# Designing a minibinder for an Actinokineospora STAS domain-containing protein

Target, a STAS domain-containing protein from Actinokineospora: MAIRPPRRDLIEVGLHRDNAQWTISVLGDVDATSAGVLVEPLTAATGGPAERVVLDLSEVTFFGSHGLCAVVDAHQRAVSRGITLVVVCSRGVSRLLEVTGVAETLRQDAVLTDRAPTC

Starting binder: SLKFAEKEYKDIKEFLEKIKNPELRKKYIEALEKKYKDLIRKLEKKEGEEDEEEKEEIKELIILAHLFRILWVFKYNNIDDEKNFEKIEKIFNQ

The two are predicted to dock like this:
């Protein structure tokens, strides 16, 4: 089935704080034009006072290379600051993380949790 | 169809369009285009026991993974510095 690309600004990023855990929820497409909307709060969360950051990608419809770079950058920052980063994936995102090797990188630091079988 | 791969390819090409030196920009775009076409050709020759739709999905995921690696290399090396072209081309052509 052919799916039209969404409009350039069709991404929603929410932030929810519960004690020392910050949850970043992403809906829509993460591509070259929208990734900045995700990068800013993700950078702030992994650079701030939270002990645990949950990046919820379970409602993401497209996740491109710019999104993957954002996750890897956030992971590296979380590791350096002793912050636990957890990524929650849809099946499609989970498969992409596996094929790219990013999932293995995240698992080696014992922080990957997903709602699908592999993420 | 490779809709997501085509979108990703075009997004990376747009990233390269920001290179200030026109001759260097042309070299990067040509190298990217050659790599993308080679990836498509290589994967069209593969056969498997999976159904046709799953074969196309896996093919697209593999292309997306390669495009991710290419963008990673571009973002974390200074592509405006012409001295880096040969190093970068060697990395993504392995």
């Amino acid at each position: 089935m052919a799916i039209r690309p969404p409009r350039r600004d069709l991404i929603e990023v929410g932030l929810h704080r519960d004690n020392a855990q910050w949850t970043i929820s992403v809906l829509g497409d993460v591509d070259a034009t929208s990734a900045g909307v995700l990068v800013e709060p993700l950078t702030a969360a992994t650079g701030g006072p939270a002990e645990r950051v949950v990046l919820d990608l379970s409602e993401v419809t497209f996740f491109g290379s710019h999104g993957l770079c954002a996750v890897v950058d956030a992971h590296q920052r979380a590791v350096s600051r002793g912050i636990t980063l957890v990524v929650v994936c849809s099946r499609g995102v989970s498969r992409l993380l596996e094929v790219t090797g990013v999932a293995e990188t995240l698992r080696q630091d014992a922080v990957l949790t997903d709602r699908a079988p592999t993420c | 169809s490779l809709k997501f791969a085509e979108k990703e390819y075009k997004d990376i090409k747009e990233f390269l369009e920001k290179i200030k030196n026109p001759e260097l920009r042309k070299k990067y775009i040509e190298a990217l285009e050659k790599k993308y076409k080679d990836l498509i050709r290589k994967l069209e020759k593969k056969e498997g026991e999976e159904d046709e739709e799953e074969k196309e999905e896996i093919k697209e995921l593999i292309i997306l993974a390669h495009l991710f690696r290419i963008l990673w290399v571009f973002k974390y090396n200074n592509i405006d510095d012409e001295k880096n072209f040969e190093k970068i081309e060697k990395i993504f052509n392995q």

All structures and binding effects here are computed rather than measured, so they may be mistaken.

## Trial 1: Glu8→Ser + Glu57→Asn

Q: What happens when two of the binder's glutamates become shorter, neutral residues?

A: The pair is computed to be unfavorable. In the parent sequence, Glu8 on helix 1 lies against target Gly64 and Ser65, hydrogen-bonding to the serine's backbone and side chain. Binder Glu57 on helix 3 forms a salt bridge with target Arg95. The variant cannot be placed reliably on the target, and losing either carboxylate could be responsible.

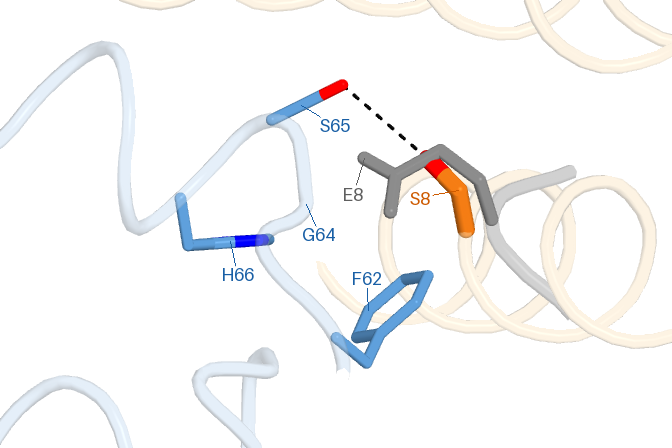
Glu8→Ser, with the old side chain gray, the new one orange, and target Phe62, Gly64, Ser65 and His66 blue. Throughout, dashed lines are the polar contacts of just the one model drawn; a bond that most other predictions lack is treated as absent in the text.

## Trial 2: Lys3→Met + Glu8→Val

Q: How does the binder fare with two hydrophobic replacements in helix 1?

A: This combination is computed to be strongly unfavorable. Binder Lys3 has no lasting target contact, whereas Glu8 makes hydrogen bonds to target Ser65 that a valine side chain cannot supply. That loss is a plausible cause, although the variant's position is uncertain and neither replacement is tested alone.

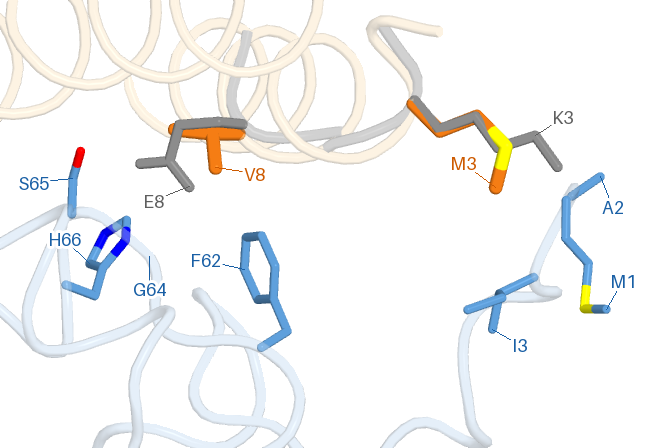
Lys3→Met + Glu8→Val, overlaid on the parent's pose near target Met1, Ala2, Ile3, Phe62 and Ser65.

## Trial 3: Ile62→Met + Phe68→Tyr

Q: What follows from putting methionine and tyrosine into binder helix 3?

A: The result is computed to be strongly unfavorable. Binder Ile62 makes no regular contact, but Phe68 nestles among target Ser65, Leu68, Cys69, Thr100 and Val102, while its backbone hydrogen-bonds to Ser65. Tyrosine's hydroxyl may be costly to bury in this largely nonpolar pocket. No dependable complex emerges to confirm this, and the methionine may also contribute.

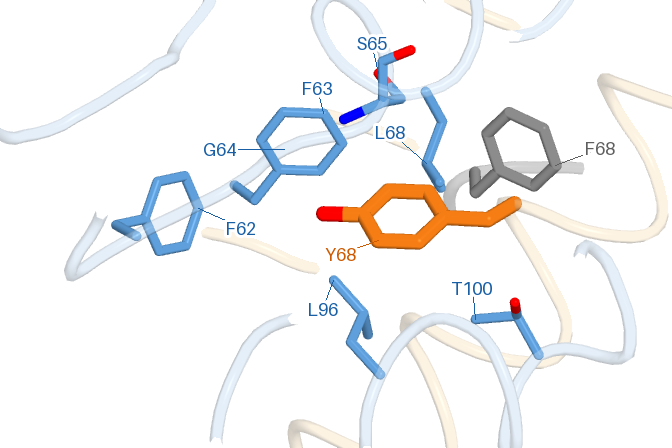
Phe68→Tyr among target Phe62, Phe63, Ser65, Leu68, Leu96 and Thr100.

## Trial 4: Glu14→Phe

Q: Does an aromatic ring at binder position 14, on helix 1, change the picture?

A: The replacement is computed to be roughly neutral. Neither side chain holds a contact with the target. Binder Lys7 picks up a salt bridge to target Asp29 without a clear overall benefit, and the parent sequence stays.

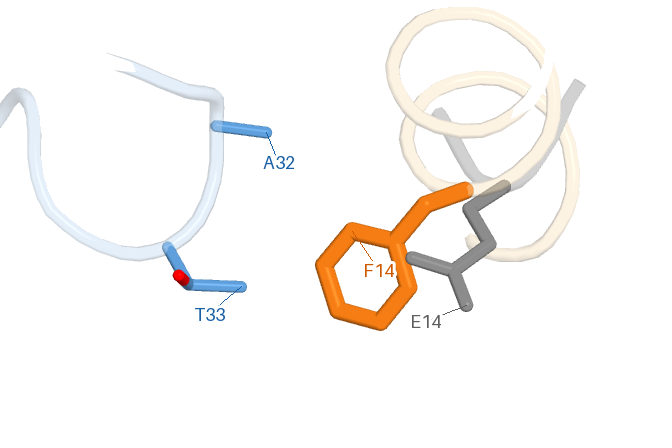
Glu14→Phe with target Ala32 and Thr33.

## Trial 5: Gly48→Glu

Q: What if a glycine in a binder loop becomes glutamate?

A: This is computed to be strongly unfavorable. Gly48 has no persistent target contact, yet the variant lacks a reliable binding arrangement, so contacts do not explain the result. The loop may need a backbone shape that glycine adopts more easily than other residues.

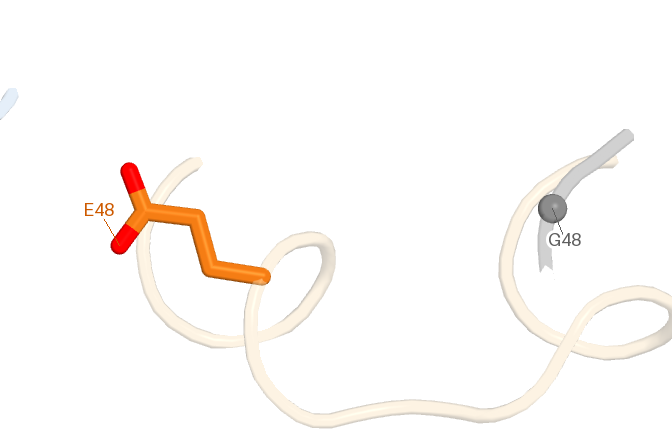
Gly48→Glu, overlaid on the parent's pose, with no target residue near enough to draw.

## Trial 6: Phe68→Ala + Tyr76→Val

Q: How do smaller side chains compare with two aromatic rings on binder helix 3?

A: Together they are computed to be strongly unfavorable. Alanine would leave much of the pocket around target Leu68 and Val102 empty, and valine cannot reproduce the hydrogen bond from binder Tyr76 to target Asp73. Either loss could explain why the variant has no well-defined placement.

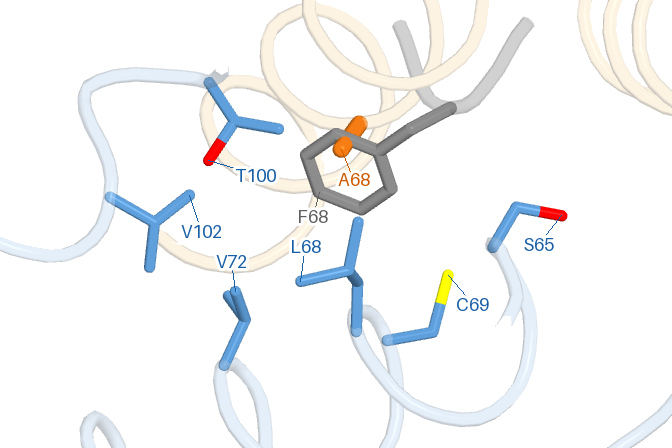
Phe68→Ala with target Ser65, Leu68, Cys69, Val72, Thr100 and Val102.

## Trial 7: Phe4→Leu + Phe68→Ile

Q: Can branched hydrophobic residues stand in for two binder phenylalanines?

A: The exchange is computed to be strongly unfavorable. In the parent sequence, Phe4 on helix 1 rests on target Phe62, and binder Phe68 fills the pocket. Both replacements stay nonpolar, yet the binding geometry becomes uncertain, suggesting that ring size or shape matters at one or both sites.

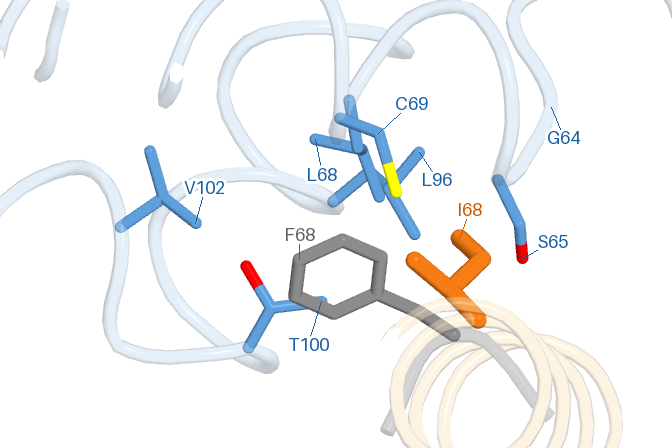
Phe68→Ile, overlaid on the parent's pose beside target Leu68, Cys69, Leu96, Thr100 and Val102.

## Trial 8: Leu61→Met + Phe68→Met

Q: What is the effect of two methionines on binder helix 3?

A: Their joint effect is computed to be strongly unfavorable. Binder Leu61 normally sits against target Arg95 and Leu96, near the pocket holding binder Phe68. Flexible methionine may fit these surfaces less snugly, but the variant's contacts are too uncertain to tell.

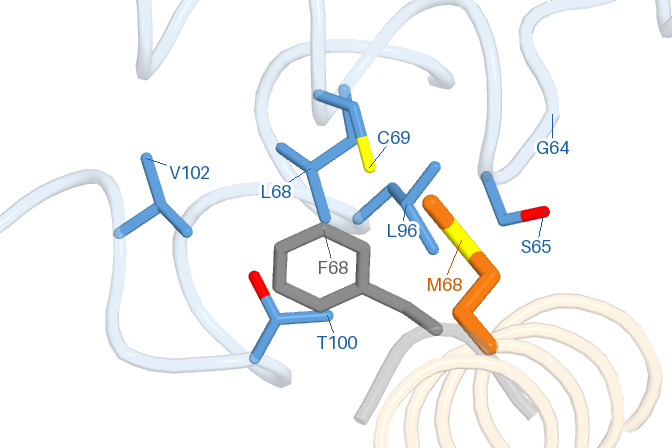
Phe68→Met with target Ser65, Leu68, Cys69, Leu96, Thr100 and Val102.

## Trial 9: Glu57→Ala

Q: How does the binder respond to alanine at position 57 alone?

A: Alanine is computed to be strongly unfavorable. It removes the charge that pairs with target Arg95, and no convincing complex is predicted. Because this replacement stands alone, it supports a need for an acidic side chain here, consistent with trial 1.

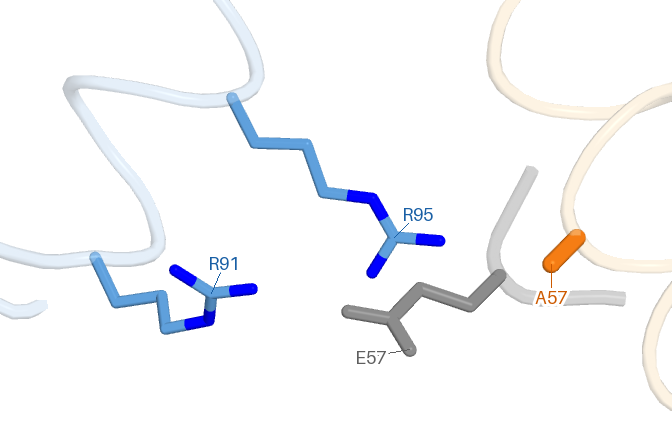
Glu57→Ala beside target Arg91 and Arg95.

## Trial 10: Lys3→Asn + Leu61→Phe

Q: What comes of asparagine in binder helix 1 and phenylalanine in helix 3?

A: These replacements are computed to be strongly unfavorable. Binder Lys3 has no stable target partner, while Leu61 meets target Arg95 and Leu96. A bulkier ring might crowd that surface, although the variant's placement is unresolved and an effect from position 3 remains possible.

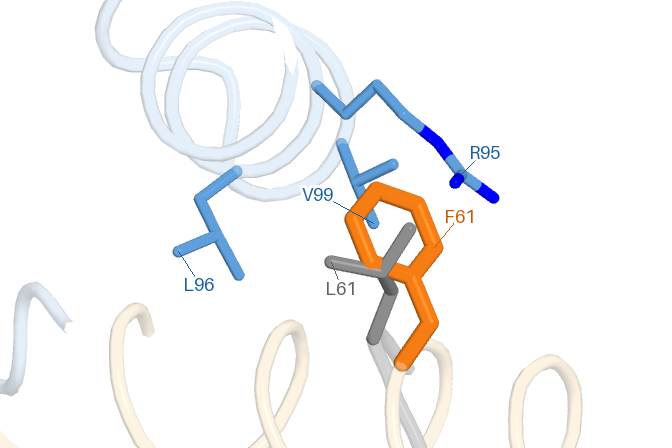
Leu61→Phe near target Arg95, Leu96 and Val99.

## Trial 11: Glu8→Ala

Q: What does alanine do at binder position 8 on its own?

A: It is computed to be strongly unfavorable. A methyl group cannot accept the hydrogen bonds that Glu8 receives from target Ser65, and the binder no longer settles into a clear position. Alongside the serine and valine trials, this suggests that the carboxylate acts as an anchor.

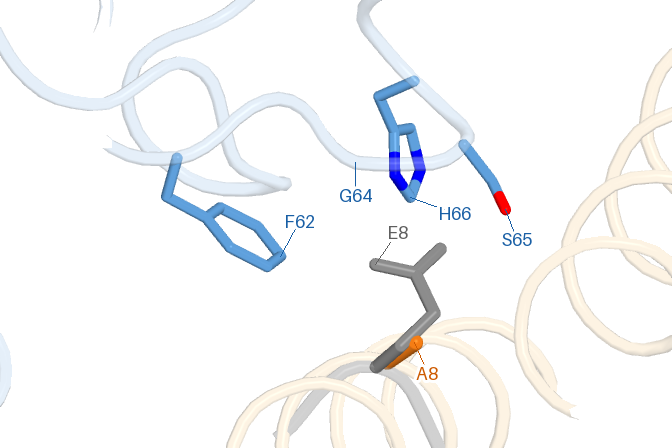
Glu8→Ala, overlaid on the parent's pose near target Phe62, Gly64, Ser65 and His66.

## Trial 12: Lys7→Arg

Q: Does it matter which basic residue occupies position 7 on binder helix 1?

A: Arginine is computed to be favorable and enters the parent sequence. Lysine touches target Asp31 and Phe62, forming a salt bridge with Asp31. Arginine keeps these contacts and adds packing and a salt bridge with target Asp29. Its broad guanidinium group seems well suited to spanning the neighboring aspartates.

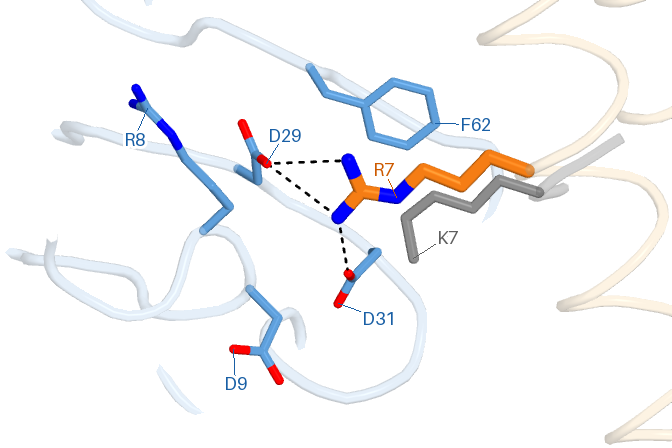
Lys7→Arg with target Arg8, Asp9, Asp29, Asp31 and Phe62.

## Trial 13: Leu67→Gln

Q: How does a polar side chain fare at position 67 on binder helix 3?

A: Glutamine is computed to be strongly unfavorable. Leu67 only grazes target Ser65, so direct contact hardly explains why the predicted complex becomes unreliable. The leucine may instead help hold the binder's helices together.

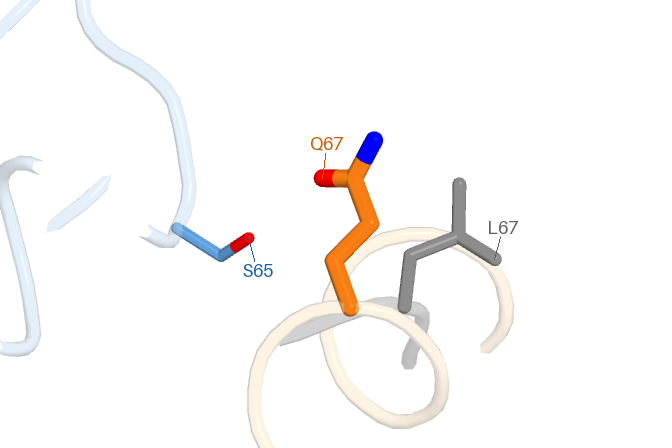
Leu67→Gln beside target Ser65.

## Trial 14: Arg7→Ile + Glu57→Gln

Q: What happens when binder positions 7 and 57 both become uncharged?

A: The double replacement is computed to be strongly unfavorable. In the parent sequence, Arg7 pairs with target Asp29 and Asp31, and binder Glu57 now pairs with target Arg91 and Arg95. Neither new residue can form salt bridges, which may explain the variant's ill-defined position, though their effects cannot be separated.

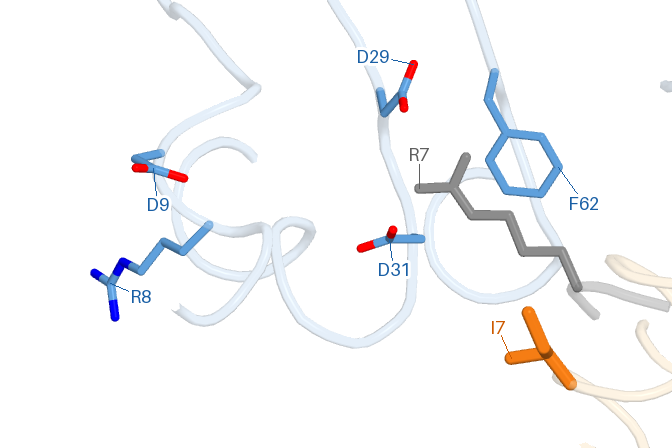
Arg7→Ile with target Arg8, Asp9, Asp29, Asp31 and Phe62.

## Trial 15: Phe4→Tyr + Glu8→Asp

Q: What do an added hydroxyl and a shorter acid do on binder helix 1?

A: The pair is computed to be strongly favorable, and both are carried forward. Tyr4 still rests on target Phe62, and binder Asp8 preserves the packing against target Gly64 and Ser65 and the hydrogen bonds to Ser65. Elsewhere, binder Leu71 gains contact with target Cys69, while binder Phe68 stops packing against target Ser65.

The shorter acid may hold the same bonds with less flexibility, or the tyrosine may adjust how the helix sits. These modest contact changes do not fully explain so large a gain, and neither replacement can be credited alone.

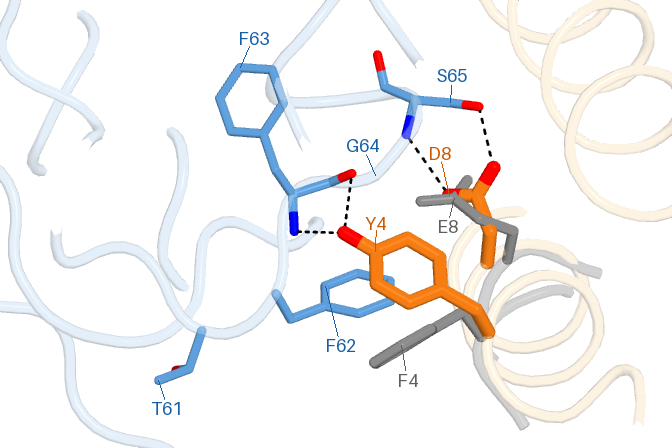
Phe4→Tyr + Glu8→Asp along target Thr61, Phe62, Phe63, Gly64 and Ser65.

## Trial 16: Phe15→Leu + Trp72→Tyr

Q: How does the binder fare with smaller residues at positions 15 and 72?

A: The change is computed to be about neutral, so the parent sequence is retained. On helix 1, Leu15 loses the faint contact that Phe15 makes with target His66. On helix 3, binder Tyr72 still covers target Cys69 and Val72, trading tryptophan's contact with target Asp73 for a hydrogen bond to target Gln76. The gains and losses may be small or may cancel.

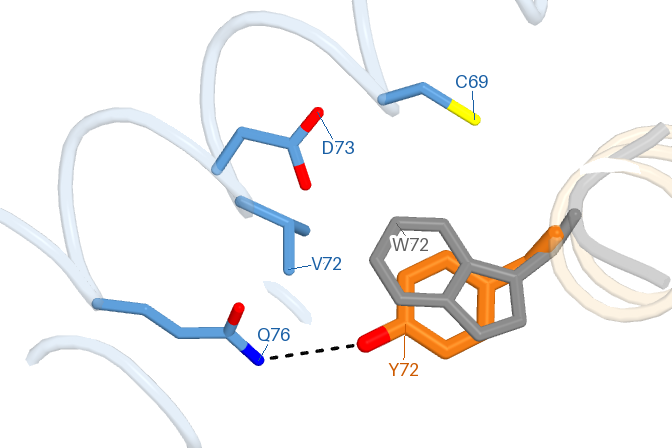
Trp72→Tyr with target Cys69, Val72, Asp73 and Gln76.

## Trial 17: Ile12→Val

Q: What is the effect of one carbon fewer at position 12 on binder helix 1?

A: Valine is computed to be favorable and joins the parent sequence. Isoleucine brushes target Ser65 and His66, whereas valine brushes only Ser65. New packing appears elsewhere: binder Phe15 against target His66, binder Trp72 against target Gln76, and binder Tyr76 against target Asp73. The smaller residue may let the surrounding surfaces settle closer together.

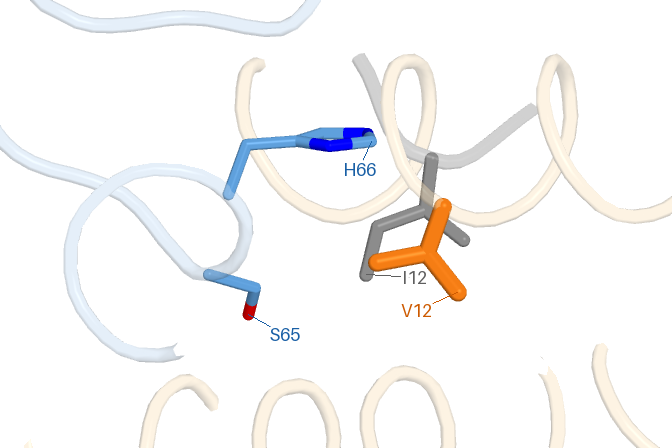
Ile12→Val beside target Ser65 and His66.

## Trial 18: Arg7→Lys + Leu71→Ile

Q: What results from lysine at binder position 7 together with isoleucine on helix 3?

A: This pairing is computed to be strongly unfavorable. Lysine keeps the salt bridge to target Asp31 but loses Asp29. Binder Ile71 still touches target Ser65 and His66 but misses Cys69. Binder Tyr4 also loses the packing and backbone hydrogen bond it has with target Phe63 in the parent, and binder Phe15 leaves target His66. A hydrogen bond gained between binder Tyr76 and target Asp73 apparently cannot compensate. Trial 12 suggests lysine bears some of the cost, but isoleucine's share is unknown.

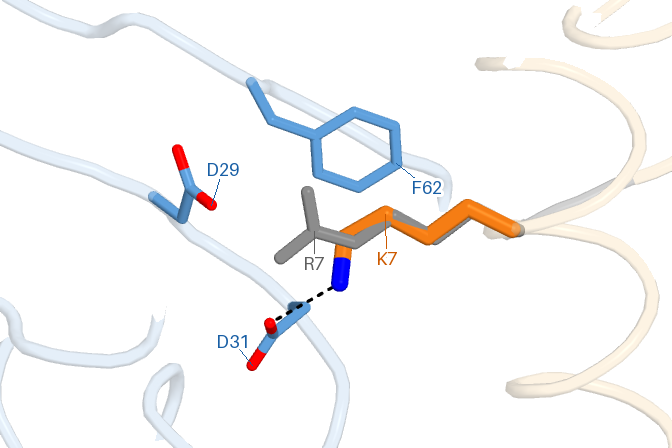
Arg7→Lys with target Asp29, Asp31 and Phe62.

## What this target wants from a binder

The best design carries Phe4→Tyr + Lys7→Arg + Glu8→Asp + Ile12→Val. It is computed to be far more favorable than the start, with a confidently predicted interface.

Final binder: SLKYAERDYKDVKEFLEKIKNPELRKKYIEALEKKYKDLIRKLEKKEGEEDEEEKEEIKELIILAHLFRILWVFKYNNIDDEKNFEKIEKIFNQ

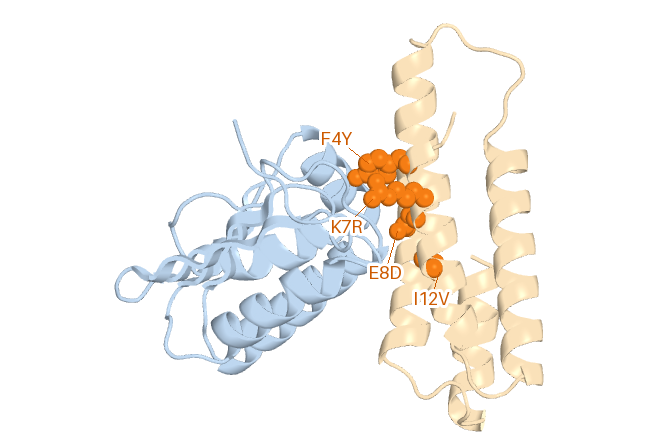
The whole final complex, with the target pale blue, the binder pale orange and the side chains that differ from the start as orange spheres.

On binder helix 1, the predictions favor arginine at position 7 to span target Asp29 and Asp31, an acid at 8 to hydrogen-bond with target Ser65, and an aromatic ring at 4 against target Phe62 and Phe63. Tyr4 with Asp8 is the best combination tried, and valine is preferred to isoleucine at 12.

On binder helix 3, they favor glutamate at 57 facing target Arg91 and Arg95, leucines at 61 and 71 for packing, and phenylalanine at 68 in the pocket lined by target Leu68, Cys69, Val72, Thr100 and Val102. Binder position 72 appears to accept tryptophan or tyrosine.

The predictions argue against removing the charge at binder position 8 or 57, and against glutamate for Gly48 or glutamine for Leu67, despite little or no target contact there. Every variant replacing binder Leu61, Phe68 or Leu71 also fares much worse, although each carries a second replacement, so the case for keeping those residues is less direct.